User: The target is tellurite methyltransferase from Alphaproteobacteria.

Target sequence: MTEALPYRSTPVFDQDTLPAALRTRHNTKAGVWGVIRVLEGELKLTYLAPPSELLLTPATPGLIEPQQPHFVTPMGKVAMRVDFYDQPLPLLRSLPPSPEQVEGSKNP

Starting minibinder: QSEKEKLESYLEALNKGEYSKVELLAIPTLALQIAKKRGKTLEEGAGFSRKEFERMAKNPEKYIEKMKEWLKKELALQ

Predicted structure:
Amino acid sequence: MTEALPYRSTPVFDQDTLPAALRTRHNTKAGVWGVIRVLEGELKLTYLAPPSELLLTPATPGLIEPQQPHFVTPMGKVAMRVDFYDQPLPLLRSLPPSPEQVEGSKNP
Amino acid sequence: QSEKEKLESYLEALNKGEYSKVELLAIPTLALQIAKKRGKTLEEGAGFSRKEFERMAKNPEKYIEKMKEWLKKELALQ
Repeated sequence: MTEALPYRSTPVFDQDTLPAALRTRHNTKAGVWGVIRVLEGELKLTYLAPPSELLLTPATPGLIEPQQPHFVTPMGKVAMRVDFYDQPLPLLRSLPPSPEQVEGSKNP
Repeated sequence: QSEKEKLESYLEALNKGEYSKVELLAIPTLALQIAKKRGKTLEEGAGFSRKEFERMAKNPEKYIEKMKEWLKKELALQ
């Protein structure tokens, strides 16, 4: 299957610009998948239904299914963004690097 | 995506009413980043007071028209 491209991406947030509302329970709309991509540092992703936690790093993206409640907690200095998709992601275990994570080959 | 293309994408989303809360929350951050890139405070560069920025981060759905107005002004400068 061919990798889908995100239909929208947030700007890069850091520990100072990450909106407070993302640190509390929220979710995507129906039909919207998210991929949380850490560019630098560490970000804790907390899922709420069912409860679980995952530490996100540049090597470990966070997967958000439609309407899945979650929040994030910065673990110190961090840079991250969210990529949004309008179709199911075929590989849940690992996702291809985004253009911003592929240094030296493409500068968006 | 260029900065202009990102701003256009957000304005389209707001005009269509098709967005997640996270997408709305990105807009004041873009304004802060663009102002900072120009060597300005958020208020100097985008016209948002600190209190407005905080309110947008808490209840962004109440500020859709203000966000649209900023996006249109910024796109005219790009």

Advisor: All structures and binding effects here are computed predictions that experiments would have to confirm.

User: The first trial puts asparagine in place of Tyr10, in the binder's first helix. The starting design, our template, has no reliable placement on the target, so the tyrosine's contacts are unknown. Is this mutation predicted to strengthen binding?

Advisor: No, predicted binding gets weaker. The variant cannot be placed reliably either, so no contact explains the loss.

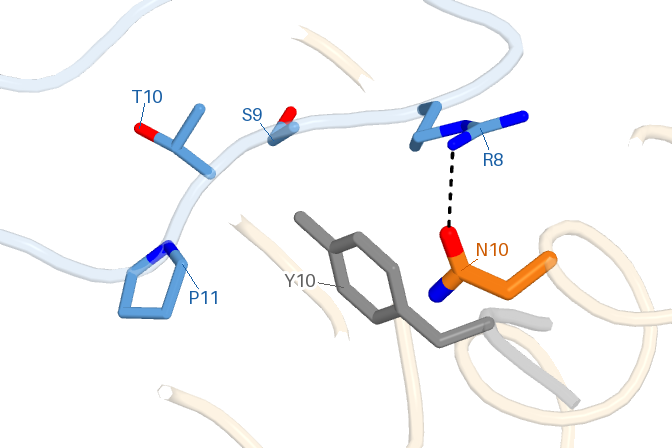
Asparagine (orange) in place of binder Tyr10 (gray), with target Arg8, Ser9, Thr10 and Pro11 (blue). The close-ups each come from a single predicted structure, whose polar contacts are dashed; the discussion ignores those that don't recur across predictions.

User: Is leucine in place of Glu23, a second-helix binder residue with equally uncertain contacts, expected to enhance or reduce affinity?

Advisor: It is expected to reduce it. A negative charge is removed, but the binding geometry remains too doubtful to suggest a cause.

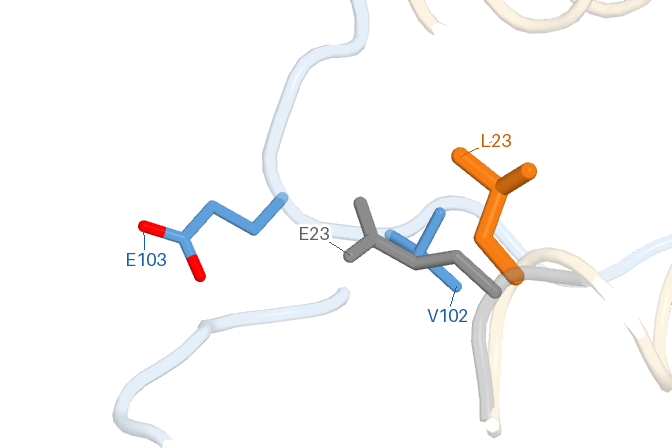
Leucine in place of binder Glu23, with target Val102 and Glu103 and the old binder laid onto the new pose.

User: Does aspartate in place of the binder's neighboring Val22, whose partners are also unknown, disrupt the modelled association?

Advisor: Yes, it is predicted to weaken. With neither complex well defined, the reason stays open.

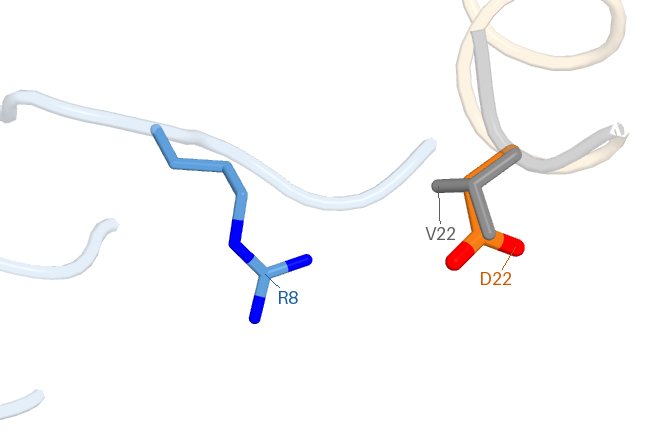
Aspartate in place of binder Val22, with target Arg8 and the old binder laid onto the new pose.

User: Is predicted binding gained or reduced with glutamine in place of Leu25, another second-helix binder residue without established contacts?

Advisor: Gained, and this variant becomes the template. The binder now has a credible placement, with Gln25 resting against target Pro19 and Ala21 and hydrogen bonding to the backbone of Ala20 and Ala21. Its amide probably anchors the helix through bonds that leucine's side chain cannot form.

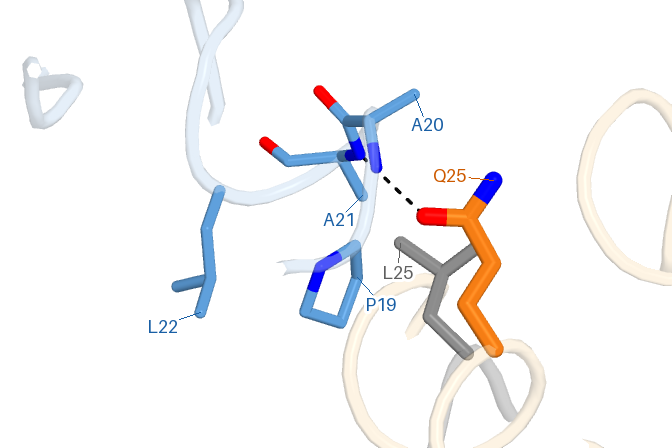
Glutamine in place of binder Leu25, with target Pro19, Ala20, Ala21 and Leu22.

User: In this template, binder Tyr10 lies against target Arg8 and hydrogen bonds to the backbone of target Ser9. Explain whether tryptophan in place of Tyr10 gains or loses predicted affinity.

Advisor: It loses a great deal of predicted affinity, and the placement becomes uncertain. Tryptophan is bulkier and lacks the hydroxyl that likely ties tyrosine to the target backbone.

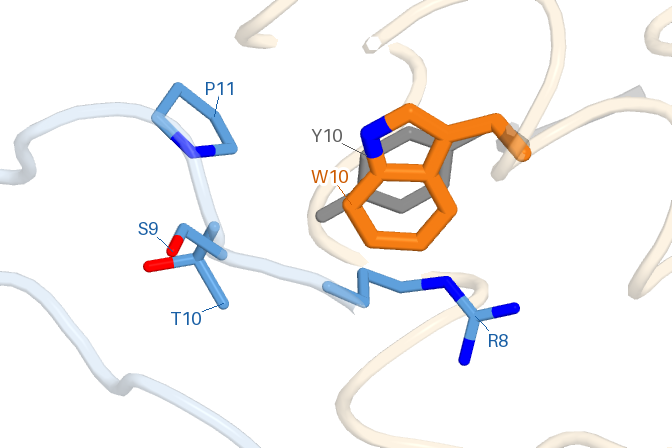
Tryptophan in place of binder Tyr10, with target Arg8, Ser9, Thr10 and Pro11.

User: Binder Ala13, in the first helix, only grazes target Arg8. Does isoleucine in place of Ala13 compromise predicted recognition?

Advisor: Yes, predicted recognition is badly compromised, and no dependable arrangement emerges. There may be too little room for a branched side chain beside that arginine.

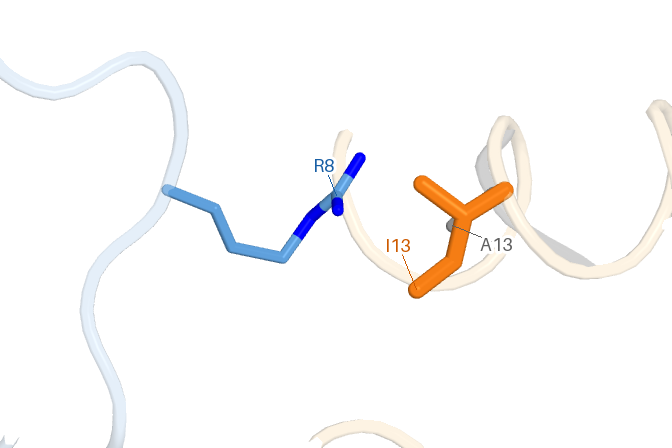
Isoleucine in place of binder Ala13, laid onto the template's pose beside target Arg8.

User: Binder Val22 nestles against target Ala21 and Leu22. Does threonine in place of Val22 strengthen computed binding?

Advisor: No, computed binding gets much weaker, leaving the new contacts unclear. Threonine has nearly valine's shape, so the likely problem is a hydroxyl facing a nonpolar patch.

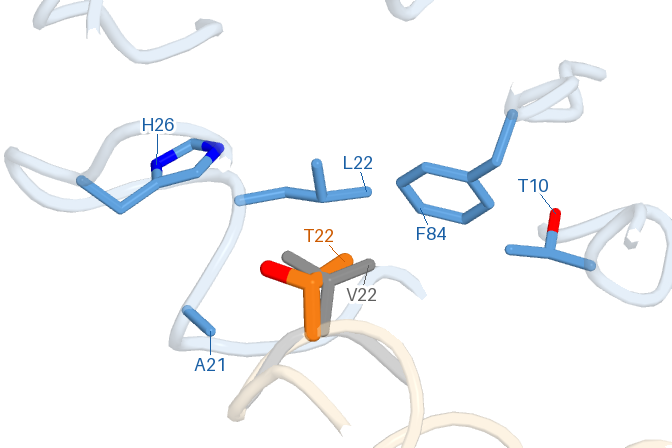
Threonine in place of binder Val22, laid onto the template's pose near target Ala21, Leu22, His26 and Phe84.

User: Binder Glu23 now touches target Arg8 and Phe84, forming a salt bridge with the arginine. Is aspartate in place of Glu23 expected to enhance or reduce affinity?

Advisor: It is expected to reduce it sharply, and the binder has no clear position. Aspartate keeps the charge but is one carbon shorter, which suggests that reach matters here.

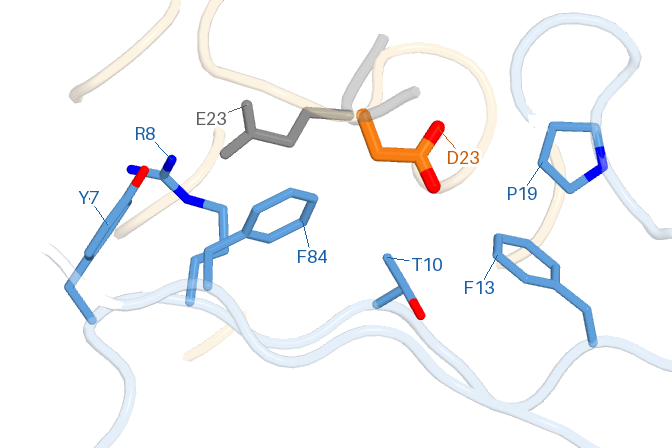
Aspartate in place of binder Glu23, laid onto the template's pose near target Arg8 and Phe84.

User: Thr29, in the binder's second helix, contacts target Pro11 and Phe13. Is predicted binding gained or reduced with isoleucine in place of Thr29?

Advisor: Gained, so Ile29 joins Gln25 in the template. It sits against target Phe13 and Thr17. Isoleucine keeps threonine's branching while adding hydrocarbon, which plausibly suits the aromatic ring better.

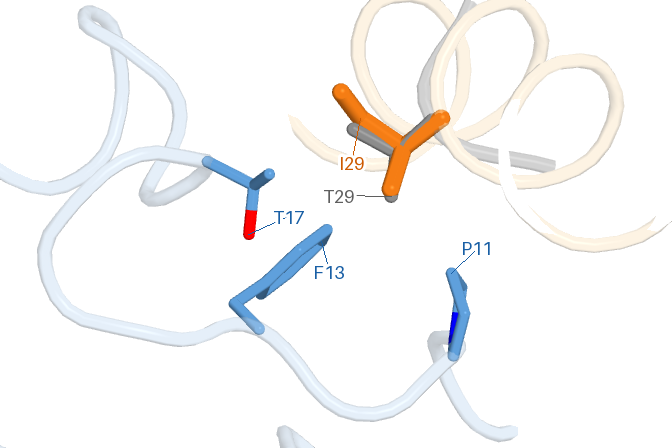
Isoleucine in place of binder Thr29, with target Pro11, Phe13 and Thr17.

User: The binder's own Ser9, in the first helix, hydrogen bonds to target Arg8. Does threonine in place of Ser9 disrupt the modelled association?

Advisor: Yes, it is predicted to weaken. Yet threonine keeps that bond and adds a backbone hydrogen bond and packing with the arginine, while binder Ile29 picks up target Pro11. These contacts do not explain the loss.

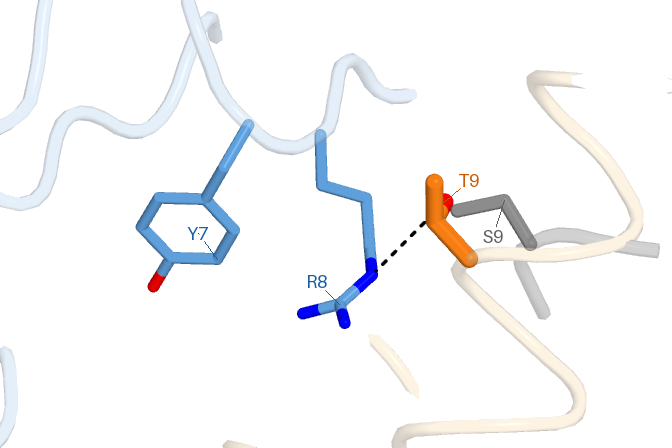
Threonine in place of binder Ser9, with target Tyr7 and Arg8.

User: Explain whether arginine in place of binder Ser9, that same partner of target Arg8, gains or loses predicted affinity against the template.

Advisor: It is predicted to lose heavily, with no trustworthy bound structure. A long, positive side chain could both crowd and repel the target's arginine.

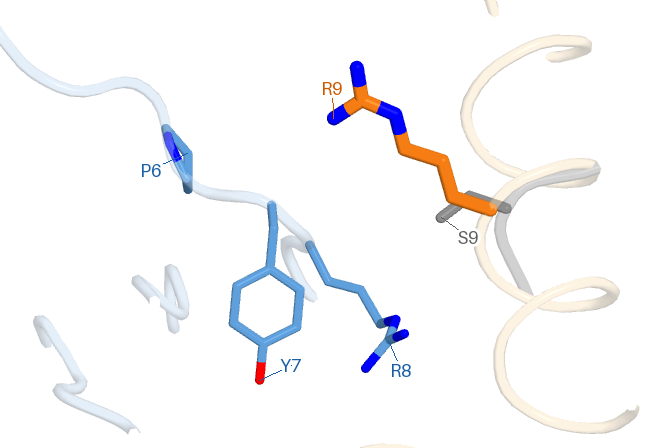
Arginine in place of binder Ser9, with target Pro6, Tyr7 and Arg8.

User: Binder Gln25 currently meets target Pro19 and Ala21, hydrogen bonding to the latter's backbone. Does tryptophan in place of Gln25 compromise predicted recognition?

Advisor: Yes, severely, and the modelled complex becomes unreliable. Like the original leucine, tryptophan probably cannot reproduce the amide's bonding to the target backbone.

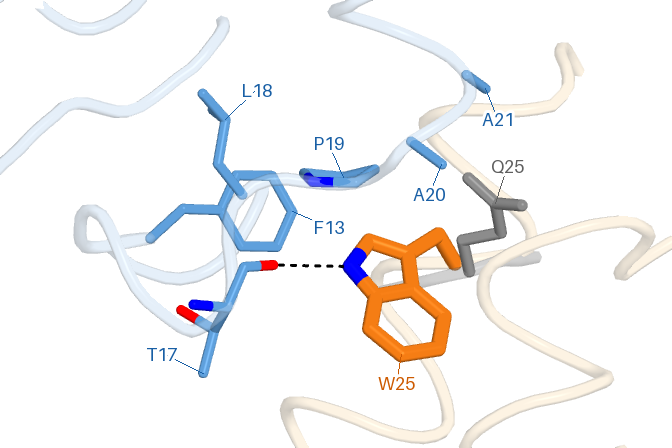
Tryptophan in place of binder Gln25, with target Phe13, Pro19, Ala20 and Ala21.

User: Does isoleucine in place of binder Ser9, which bonds to target Arg8, strengthen computed binding?

Advisor: No, computed binding gets far weaker, and the contacts cannot be assigned. All three replacements are larger than serine, suggesting limited space. Threonine may suffer least because it retains a hydroxyl.

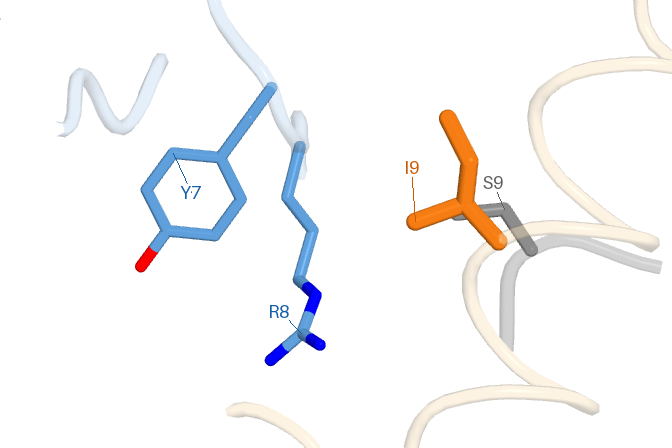
Isoleucine in place of binder Ser9, with target Tyr7 and Arg8.

User: Leu30, in the binder's second helix, leans on target Pro11. Is histidine in place of Leu30 expected to enhance or reduce affinity?

Advisor: It is expected to reduce it. Histidine still touches the proline, as binder Ile29 now does, and binder Ser9 gains a hydrogen bond to the backbone of target Tyr7. Even so, a polar ring may match proline less well than leucine does.

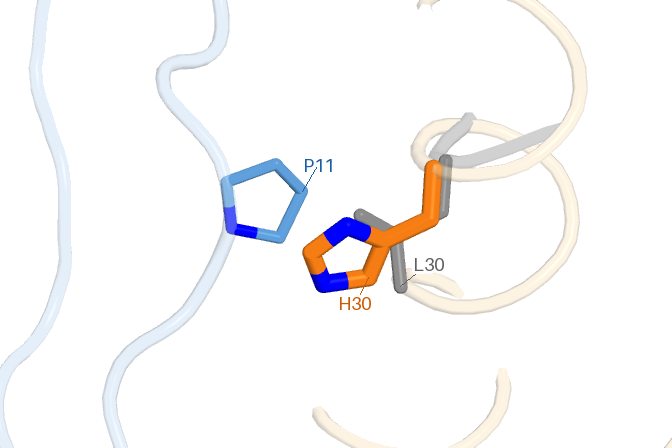
Histidine in place of binder Leu30, with target Pro11.

User: Binder Ile29 touches target Phe13 and Thr17. Does leucine in place of Ile29 compromise predicted recognition?

Advisor: Yes, predicted recognition suffers greatly, and the binder's position is in doubt. Hydrophobicity alone seems insufficient. Isoleucine and threonine both branch next to the backbone and both give a defined complex, so that shape may matter.

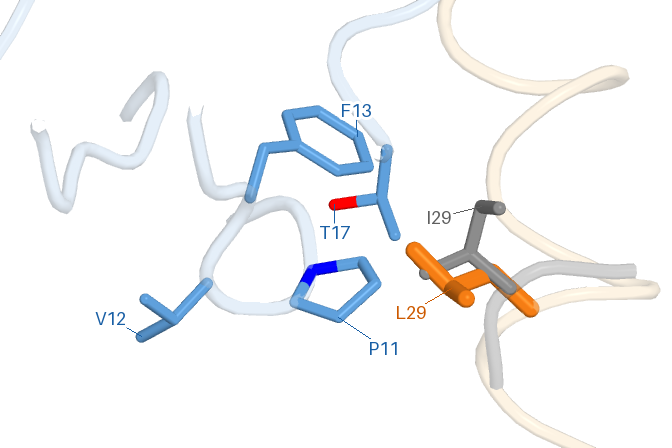
Leucine in place of binder Ile29, with target Pro11, Val12, Phe13 and Thr17.

User: Is predicted binding gained or reduced with leucine in place of binder Glu23 on the present template, where the glutamate pairs with target Arg8 and touches target Phe84?

Advisor: Reduced by a wide margin, with no convincing placement. Leucine cannot form a salt bridge. Together with the aspartate trial, this suggests the position needs both charge and length.

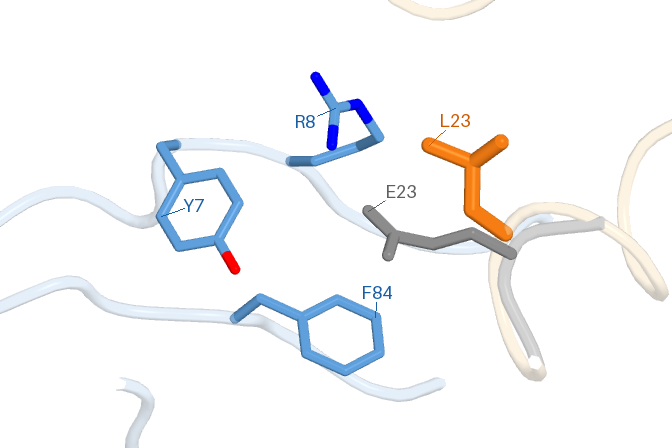
Leucine in place of binder Glu23, laid onto the template's pose near target Tyr7, Arg8 and Phe84.

User: Lys6, in the binder's first helix, just brushes target Ser9, Thr10 and Pro11. Explain whether methionine in place of Lys6 gains or loses predicted affinity.

Advisor: It gains predicted affinity, and Met6 enters the template. It settles against target Thr10 and Pro11, probably because a flexible, uncharged chain covers their nonpolar surfaces more readily than lysine.

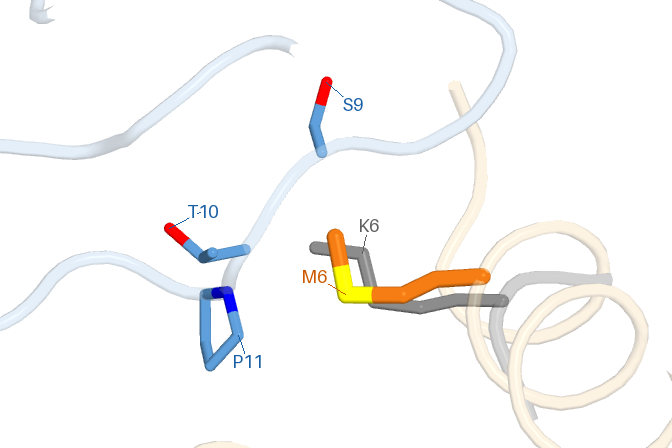
Methionine in place of binder Lys6, with target Ser9, Thr10 and Pro11.

User: Does aspartate in place of binder Leu30, which still rests on target Pro11, compromise predicted recognition?

Advisor: Yes, predicted recognition is strongly compromised. The proline contact persists, but holding a charge against that nonpolar ring is likely costly, consistent with histidine's milder penalty.

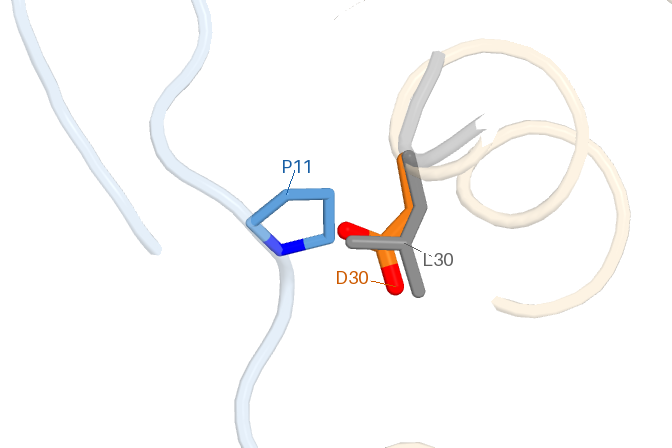
Aspartate in place of binder Leu30, with target Pro11.

User: Which design is best overall?

Advisor: The binder carrying Met6, Gln25 and Ile29 ranks far above the start, and its interface is predicted with confidence.

Final sequence: QSEKEMLESYLEALNKGEYSKVELQAIPILALQIAKKRGKTLEEGAGFSRKEFERMAKNPEKYIEKMKEWLKKELALQ

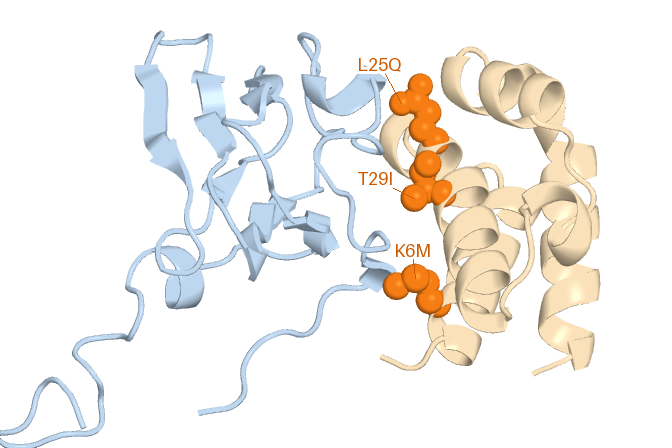
The final complex, with the target pale blue, the binder pale orange and side chains that differ from the start as orange spheres.

User: What does this target want from a binder?

Advisor: The predictions favor precise polar contacts beside closely fitted nonpolar ones. Around target Arg8, they favor the binder's small Ser9, a Tyr10 that also reaches the target backbone, and a Glu23 long enough for the salt bridge. Binder Gln25 supplies an amide for the backbone of target Ala20 and Ala21.

For packing, they favor binder Met6 and Leu30 on target Pro11, binder Val22 on target Ala21 and Leu22, and binder Ile29 on target Phe13 and Thr17. Binder Tyr19, Lys21, Ala26 and Gln33 also make contacts, but no trial tests them.

The predictions disfavor extra bulk at binder positions 9 and 13, polar or charged groups at 22 and 30, and large hydrophobic residues at 25. Even conservative mutations fare poorly, including tryptophan at 10, aspartate at 23 and leucine at 29, so length and shape appear to matter alongside chemical class.